# An antibody Fv against a FeoA-like domain

The starting design was an antibody Fv set against a ferrous iron transporter FeoA-like domain-containing protein.

Target sequence: MKLFRRATDIQTDSAMTLAQASVGCSLRINSIKGAACDRLRSMGFCESMEVKKLSNGHNMLCTVCGTKLALNKKLAAQILVCPV

Starting design: VH: EVQLQESGPSLVKPSQTLSLTCSVTGDSISYGDWSWIRKFPGNKLEYMGYILGIGISKYHPSLKSRISITRDTSKNQYYLQLNSVTTEDTATYYCARGLLDYWGQGTSVTVSS VL: DIVLTQSPATLSVTPGDSVSLSCRASQSIKRSLHWYQQKSHESPRLLIKYRNELESGIPSRFSGSGSGTDFTLSINSVETEDFGMYFCQQSRDSPWTFGGGTKLEIK

Modelled complex:
Amino acid sequence: MKLFRRATDIQTDSAMTLAQASVGCSLRINSIKGAACDRLRSMGFCESMEVKKLSNGHNMLCTVCGTKLALNKKLAAQILVCPV
Amino acid sequence: EVQLQESGPSLVKPSQTLSLTCSVTGDSISYGDWSWIRKFPGNKLEYMGYILGIGISKYHPSLKSRISITRDTSKNQYYLQLNSVTTEDTATYYCARGLLDYWGQGTSVTVSS
Amino acid sequence: DIVLTQSPATLSVTPGDSVSLSCRASQSIKRSLHWYQQKSHESPRLLIKYRNELESGIPSRFSGSGSGTDFTLSINSVETEDFGMYFCQQSRDSPWTFGGGTKLEIK
């Protein structure tokens, strides 16, 4: 039984974190690495979903599916992304 | 295997409220995005809106005044409520996950006197 | 709203033919374009995400190309199970929108 789709369907050698990404970039979530995976997934950060980074800082602002959310840098560092 | 299943009435009278349930198995609605889509006669598809696992909903602007999407994580179900329906709301209604990779089978709803 | 225009509305072919279905966006959606198949009495099925990424279990005769505003779904050597409706969908801007569909039918 297949429970959900994983980011391994799309592999890149140069994945970066949402914390590292440039402001204004539209990005796609590859995977979430770290202890906050369930929390981030409940906020809409799931594989293949688009996210747009709106600001930098300790508490960065981004959108997921049109919903504006604030993430601290530690949480954003757990979200692996690639450019759309 | 992730499965979604719509349930609810197949006939609703004009001015009434359409209420549908999506039952999900094989995945938890506490995570990700959970959507409602409808297909009108003539094969036109409309994305109606979604709910996040944390309970935040977003809606198509044309429906915002009369739509509500809610969920019950303990039942692993989420819901569509569409108020003040007209015959133009006659459609097949689908629930779907995330980037629309899993869809329910669809439920046909007719709005008629 | 981003309008997606699919053409042709109907495409009649013989099994074994190779075909291309067009989807044109009213503004750039970069590569945030997805393709679905819907057969009679079935739900839509995701074929291709993000322009050219084939979903697991989808035959390799399906492929996607394009970018920006012009996108193409190609089917090499159409099989009898391929007949049905094909829809494109964009996820670049809210609200997400679908194309009007192309019906692939047997000649």
């Amino acid at each position: 039984m297949k429970l959900f789709r994983r980011a391994t369907d799309i592999q890149t050698d140069s994945a970066m974190t949402l914390a590292q990404a440039s402001v204004g970039c539209s990005l796609r979530i590859n995977s979430i690495k770290g202890a906050a995976c369930d929390r981030l997934r409940s906020m809409g950060f799931c594989e293949s979903m688009e996210v747009k980074k709106l600001s930098n800082g300790h508490n960065m602002l981004c959108t997921v599916c049109g919903t504006k959310l604030a993430l601290n840098k530690k949480l954003a560092a757990q979200i692996l992304v690639c450019p759309v | 295997e992730v499965q979604l299943q719509e349930s609810g009435p197949s006939l609703v009278k004009p001015s009434q409220t359409l209420s549908l349930t999506c039952s999900v198995t094989g995945d938890s609605i506490s995570y990700g995005d959970w959507s409602w889509i409808r297909k009108f006669p003539g094969n036109k598809l409309e994305y109606m809106g979604y709910i996040l696992g944390i309970g935040i909903s977003k809606y198509h602007p044309s429906l915002k005044s009369r739509i509500s999407i809610t969920r019950d994580t303990s039942k692993n179900q989420y819901y569509l409520q569409l108020n003040s329906v007209t015959t133009e709301d006659t459609a097949t209604y689908y629930c779907a996950r995330g980037l629309l990779d899993y869809w329910g089978q669809g439920t046909s709803v007719t709005v008629s006197s | 709203d981003i309008v997606l225009t699919q053409s042709p509305a109907t495409l009649s072919v013989t099994p074994g033919d190779s075909v291309s279905l067009s989807c044109r966006a009213s503004q750039s959606i970069k590569r945030s374009l997805h393709w679905y198949q819907q057969k009679s009495h079935e739900s839509p099925r995701l074929l291709i995400k993000y322009r050219n990424e084939l979903e697991s279990g989808i035959p390799s005769r399906f492929s996607g190309s394009g970018s920006g505003t012009d996108f193409t779904l190609s089917i090499n050597s159409v099989e009898t199970e391929d007949f049905g409706m094909y829809f494109c969908q964009q996820s670049r801007d809210s609200p997400w929108t679908f194309g009007g569909g192309t019906k692939l039918e047997i000649k």

All structures and outcomes here were predicted by computation, and none was measured. Residues are numbered sequentially along each chain, not by an antibody scheme.

Heavy-chain Y31, G32 and I54 lay along a target helix bearing D38, R41, S42 and M43. Heavy-chain Y50 and light-chain W96 met at the target's loop residue C65. On the target's strands, light-chain Y50 rested against R28 and S48, light-chain E53 formed a salt bridge with R28, and light-chain S32 hydrogen-bonded to E50. Each mutant was made from the best design so far, called the working design, and compared with it.

## Light-chain Y to F at position 50

This swap was expected to reduce affinity and was dropped. The tyrosine had hydrogen-bonded to the backbone of target S48. Losing its hydroxyl may have mattered in this setting, but the mutant could not be placed reliably.

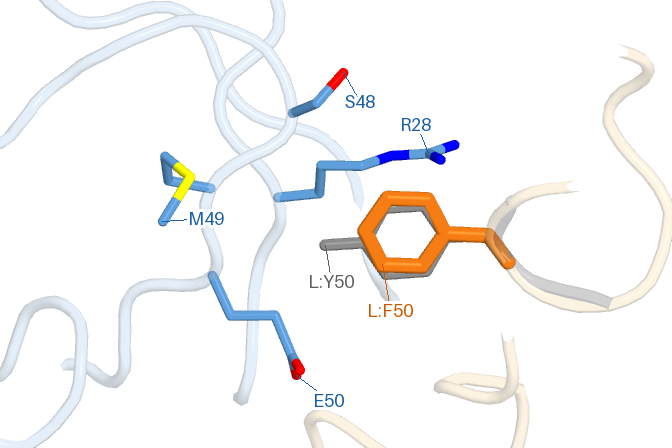
Light-chain Y to F at position 50, overlaid on the earlier pose, with the old side chain gray, the new one orange and target R28, S48 and E50 blue. Each close-up shows one of several predicted models, with close polar atoms joined by dashes; a bond that most other predictions lack is treated as absent in the text.

## Heavy-chain K to N at position 58

Asparagine here was expected to help, and it entered the working design. Both side chains only grazed target G66 and T67, and light-chain Y50 lost its packing against target S48, so the contacts did not explain the gain.

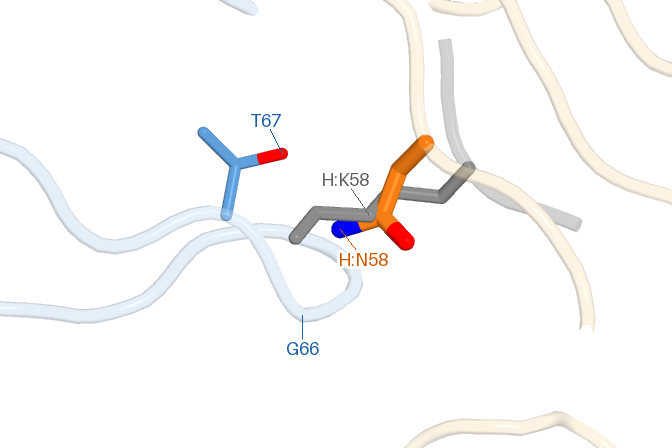
Heavy-chain K to N at position 58, beside target G66 and T67.

## Heavy-chain Y to H at position 31 and L to E at 52; light-chain S to E at 91

Together, these swaps were expected to hurt badly, and no dependable pose emerged. Heavy-chain Y31 and L52 had packed against the target helix, while light-chain S91 lay near target E50. Carboxylates beside the target's nonpolar M43 and acidic E50 were plausible liabilities, though no swap could be singled out.

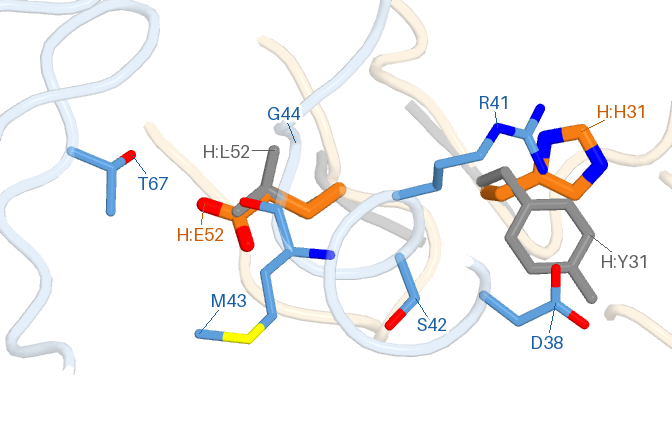
Heavy-chain Y to H at position 31 and L to E at 52, overlaid on the earlier pose near target D38, R41, S42 and M43.

## Heavy-chain Y to F at position 31

Predicted affinity hardly moved with this swap, so tyrosine stayed. Phenylalanine covered the same target residues, D38, R41 and S42, suggesting that the ring did the work and the hydroxyl added little.

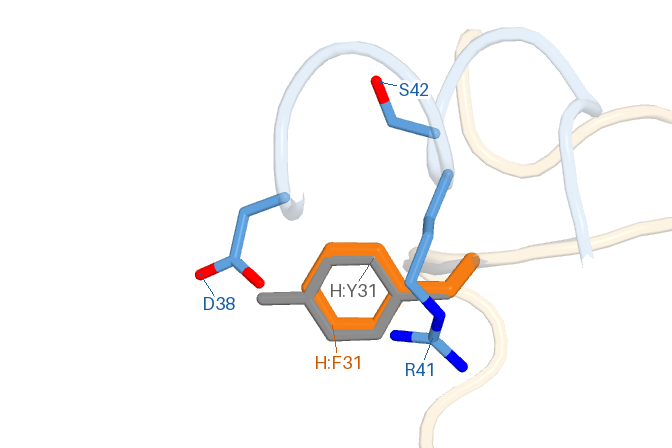
Heavy-chain Y to F at position 31, against target D38, R41 and S42.

## Heavy-chain D to L at position 33

This mutant was expected to enhance affinity greatly and became the working design. Both residues packed against target C65, so the difference probably lay in chemistry. Burying a carboxylate strips away its water at considerable cost, whereas leucine suits a nonpolar, sulfur-bearing neighbor.

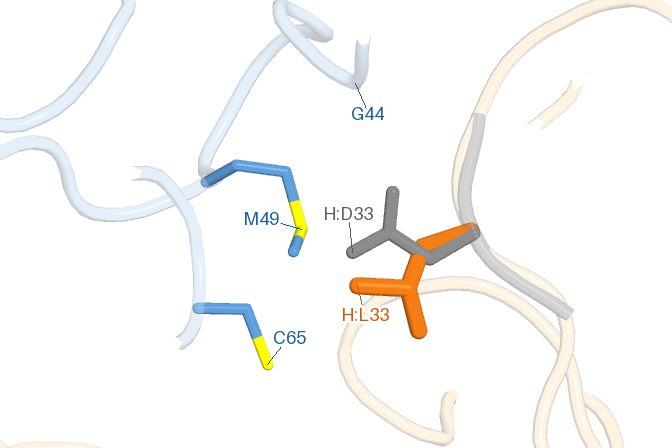
Heavy-chain D to L at position 33, near target M49 and C65.

## Heavy-chain L to T at position 99

Threonine in this CDR-H3 position was expected to reduce affinity sharply, and leucine was retained. Leucine had only brushed target S48 and M49, while threonine packed against both. The closer contact did not account for the loss, which may have reflected a need for nonpolar bulk.

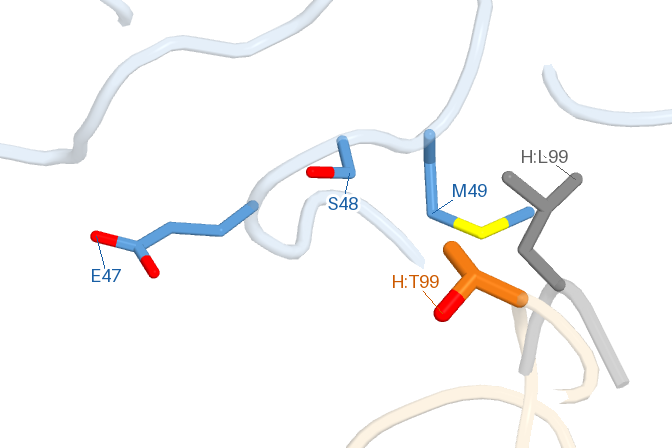
Heavy-chain L to T at position 99, beside target S48 and M49.

## Light-chain W to F at position 96

The smaller ring was expected to hurt and was not adopted. Tryptophan had spanned target M49 and C65, but phenylalanine reached only C65. New packing between heavy-chain L99 and target S48 apparently failed to compensate.

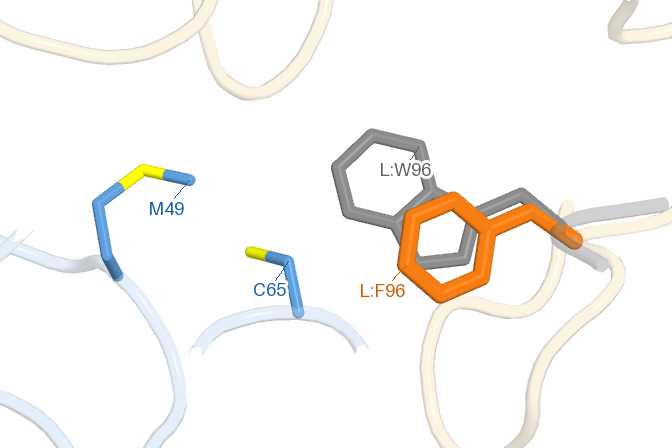
Light-chain W to F at position 96, with target M49 and C65.

## Heavy-chain Y to I at position 31; light-chain S to N at 32 and W to V at 96

This combination was expected to reduce affinity severely, and its binding mode was uncertain. It removed one aromatic ring from the target helix and another from target M49 and C65, while altering a hydrogen-bond partner of target E50. Any of these could have contributed.

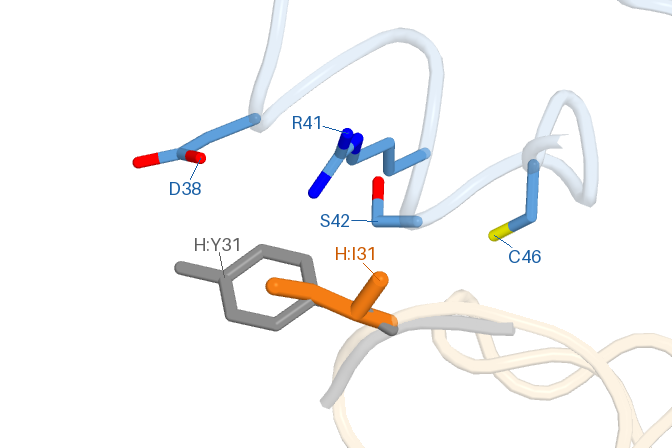
Heavy-chain Y to I at position 31, near target D38, R41 and S42.

## Heavy-chain S to L at position 30; light-chain Y to F at 50 and R to L at 92

These swaps were jointly expected to enhance affinity, and all were carried forward. Heavy-chain L30, like the serine, only skimmed target S42. Light-chain F50 gave up hydrogen bonds to the target backbone and contact with V84, but packed against R28, S48 and E50.

Replacing light-chain R92 removed a hydrogen bond to target S26 and a salt bridge to E50, along with a positive charge close to target K52. Light-chain S91 gained a hydrogen bond to target E50, although light-chain K49 came near the like-charged target R28. Relief of repulsion at K52 may have helped, but the credit could not be divided.

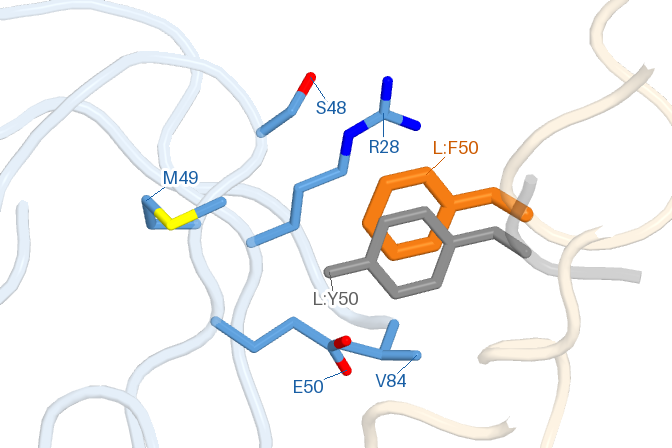
Light-chain Y to F at position 50, among target R28, S48, E50 and V84.

## Light-chain S to K at position 91

Lysine was expected to make little difference, and serine remained. The serine's hydrogen bond to target E50 disappeared without a salt bridge replacing it. Light-chain H34 bonded to E50 instead, perhaps offsetting the loss.

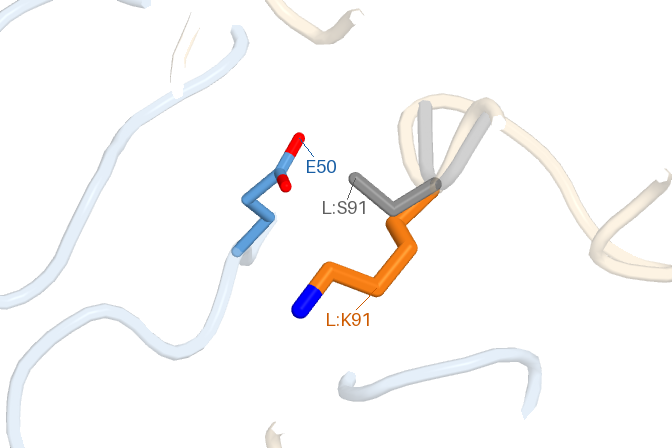
Light-chain S to K at position 91, beside target E50.

## Heavy-chain L to I at position 52; light-chain S to N at 91 and S to G at 94

This mutant was expected to hurt greatly. Beforehand, heavy-chain L52 had lightly touched the target around M43 and T67, light-chain S91 had bonded to target E50, and light-chain S94 had bordered target C65 and G66. Without a trustworthy new pose, the cause remained unresolved.

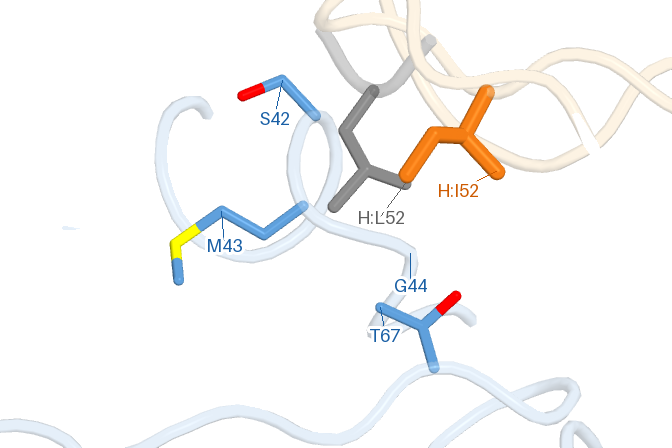
Heavy-chain L to I at position 52, near target S42, M43, G44 and T67.

## Heavy-chain L to W at position 33 and L to Y at 52; light-chain S to H at 91

These larger residues were expected to reduce affinity steeply, and the Fv could not be positioned with confidence. Heavy-chain L33 had fitted against target M49 and C65. Crowding there, or at either of the other sites, was a possible explanation.

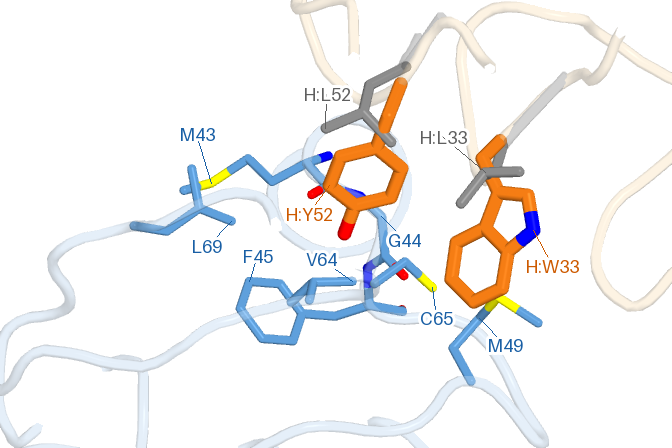
Heavy-chain L to W at position 33 and L to Y at 52, overlaid on the earlier pose near target M43, M49 and C65.

## Heavy-chain I to V at position 54

Valine was expected neither to help nor to hurt, so isoleucine stayed. The backbone-to-backbone hydrogen bond with target S42 survived. The shorter side chain lost its packing against target M43, but heavy-chain L52 took up that contact, possibly balancing the change.

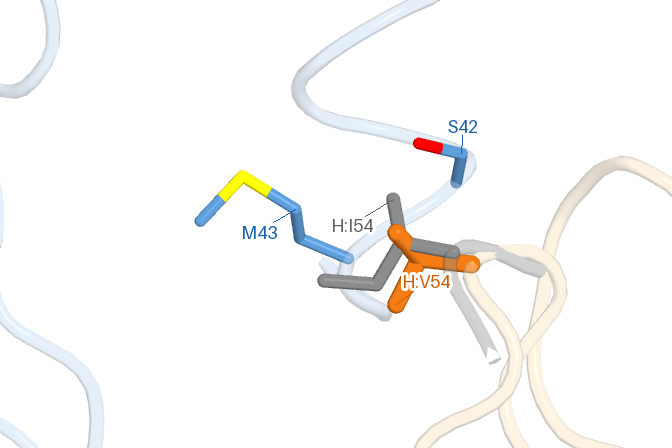
Heavy-chain I to V at position 54, against target S42 and M43.

## Heavy-chain Y to N at position 50 and N to S at 58; light-chain K to L at 30

This set was expected to help and became the working design. Heavy-chain Y50 had packed against target C65 and hydrogen-bonded to V64, C65 and T67; asparagine kept only the bond to the C65 backbone. Around it, heavy-chain Y47, L52 and I56 gained packing against target C65, M43 and T67, respectively.

Heavy-chain S58 traded the asparagine's bond to target T67 for one to the G66 backbone, and light-chain L30 settled against target V84, which lysine had scarcely reached. Broader packing may have outweighed the lost hydrogen bonds.

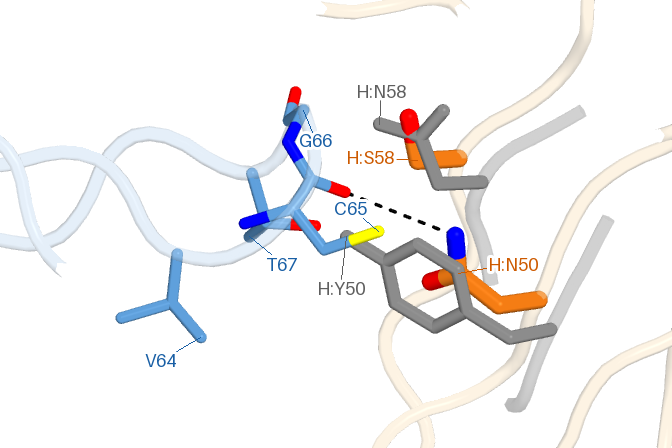
Heavy-chain Y to N at position 50 and N to S at 58, along target V64 to T67.

## Heavy-chain L to T at position 30, G to E at 53 and S to G at 58

These swaps were expected to hurt severely and yielded no reliable pose. Heavy-chain L30 had made little contact, but G53 and S58 had bonded to the target backbone at S42 and G66. Glutamate may not have fitted where glycine approached the helix so closely, though its effect was not isolated.

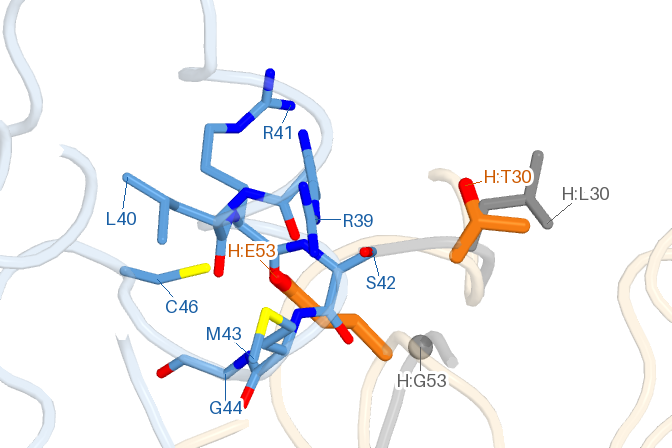
Heavy-chain L to T at position 30 and G to E at 53, near target R41, S42 and M43.

## Light-chain F to Y at position 50

Restoring tyrosine was expected to leave affinity about the same, and phenylalanine stayed. Both rings lay against target R28 and E50, while a backbone hydrogen bond replaced packing at S48. The hydroxyl favored in the starting design thus seemed dispensable in these altered surroundings.

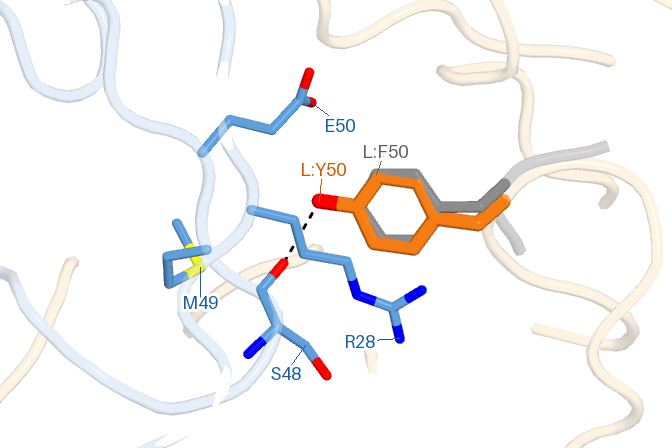
Light-chain F to Y at position 50, with target R28, S48 and E50.

## Heavy-chain N to Y at position 50

This reversal was expected to reduce affinity, so asparagine remained. Tyrosine recovered its hydrogen bonds to target V64, C65 and T67, but heavy-chain Y47, L52 and I56 lost the packing they had gained. Tested alone, the swap showed a predicted benefit from asparagine itself, probably because its smaller size let neighbors reach the target.

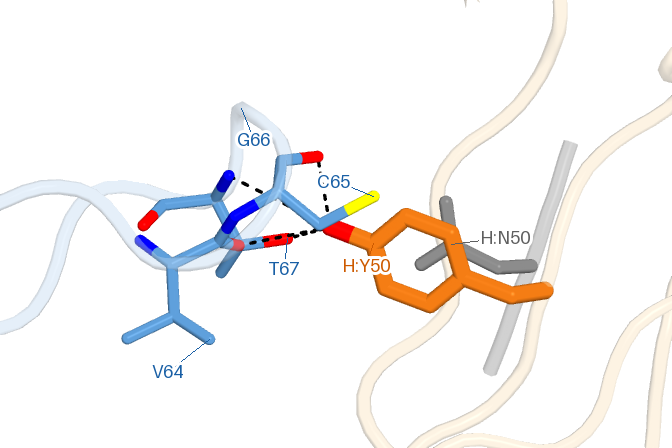
Heavy-chain N to Y at position 50, along target V64 to T67.

## The final design and the target's preferences

The best design was the mutant that introduced heavy-chain N50 and S58 with light-chain L30. It also carried heavy-chain L30 and L33 and light-chain F50 and L92. Its interface was modelled with confidence, and together the swaps were expected to enhance affinity greatly over the start.

Final design: VH: EVQLQESGPSLVKPSQTLSLTCSVTGDSILYGLWSWIRKFPGNKLEYMGNILGIGISSYHPSLKSRISITRDTSKNQYYLQLNSVTTEDTATYYCARGLLDYWGQGTSVTVSS VL: DIVLTQSPATLSVTPGDSVSLSCRASQSILRSLHWYQQKSHESPRLLIKFRNELESGIPSRFSGSGSGTDFTLSINSVETEDFGMYFCQQSLDSPWTFGGGTKLEIK

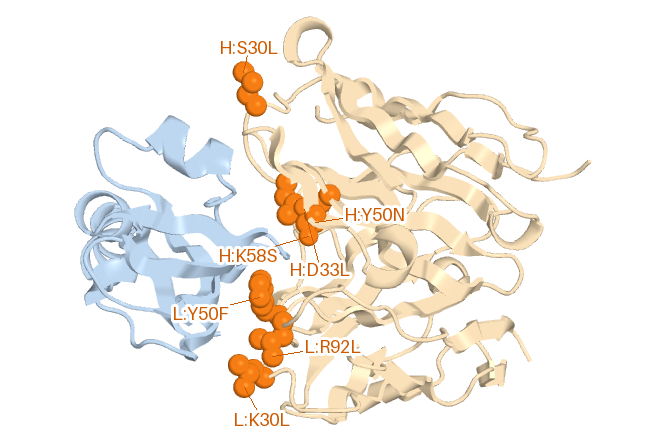
The final complex, with the target pale blue, the binder pale orange and side chains that differ from the start as orange spheres.

The predictions favored nonpolar cover for target M49 and C65, with leucine rather than aspartate at heavy-chain 33, tryptophan at light-chain 96 and leucine nearby at heavy-chain 99. Beside the target's C65 loop, a compact asparagine at heavy-chain 50 was preferred to a tyrosine that made more hydrogen bonds.

Along the target helix, the favored designs kept an aromatic ring at heavy-chain 31 and backbone hydrogen bonds from heavy-chain G32, G53 and I54, with valine tolerated at 54. On the strands, they kept a ring at light-chain 50, a salt bridge from light-chain E53 to target R28, and hydrogen-bond donors for target E50.

The predictions disfavored shrinking light-chain W96 or heavy-chain L99. Combinations that altered heavy-chain L52 or G53, or put histidine or isoleucine at heavy-chain 31, also fared poorly, although the responsible swaps were never separated.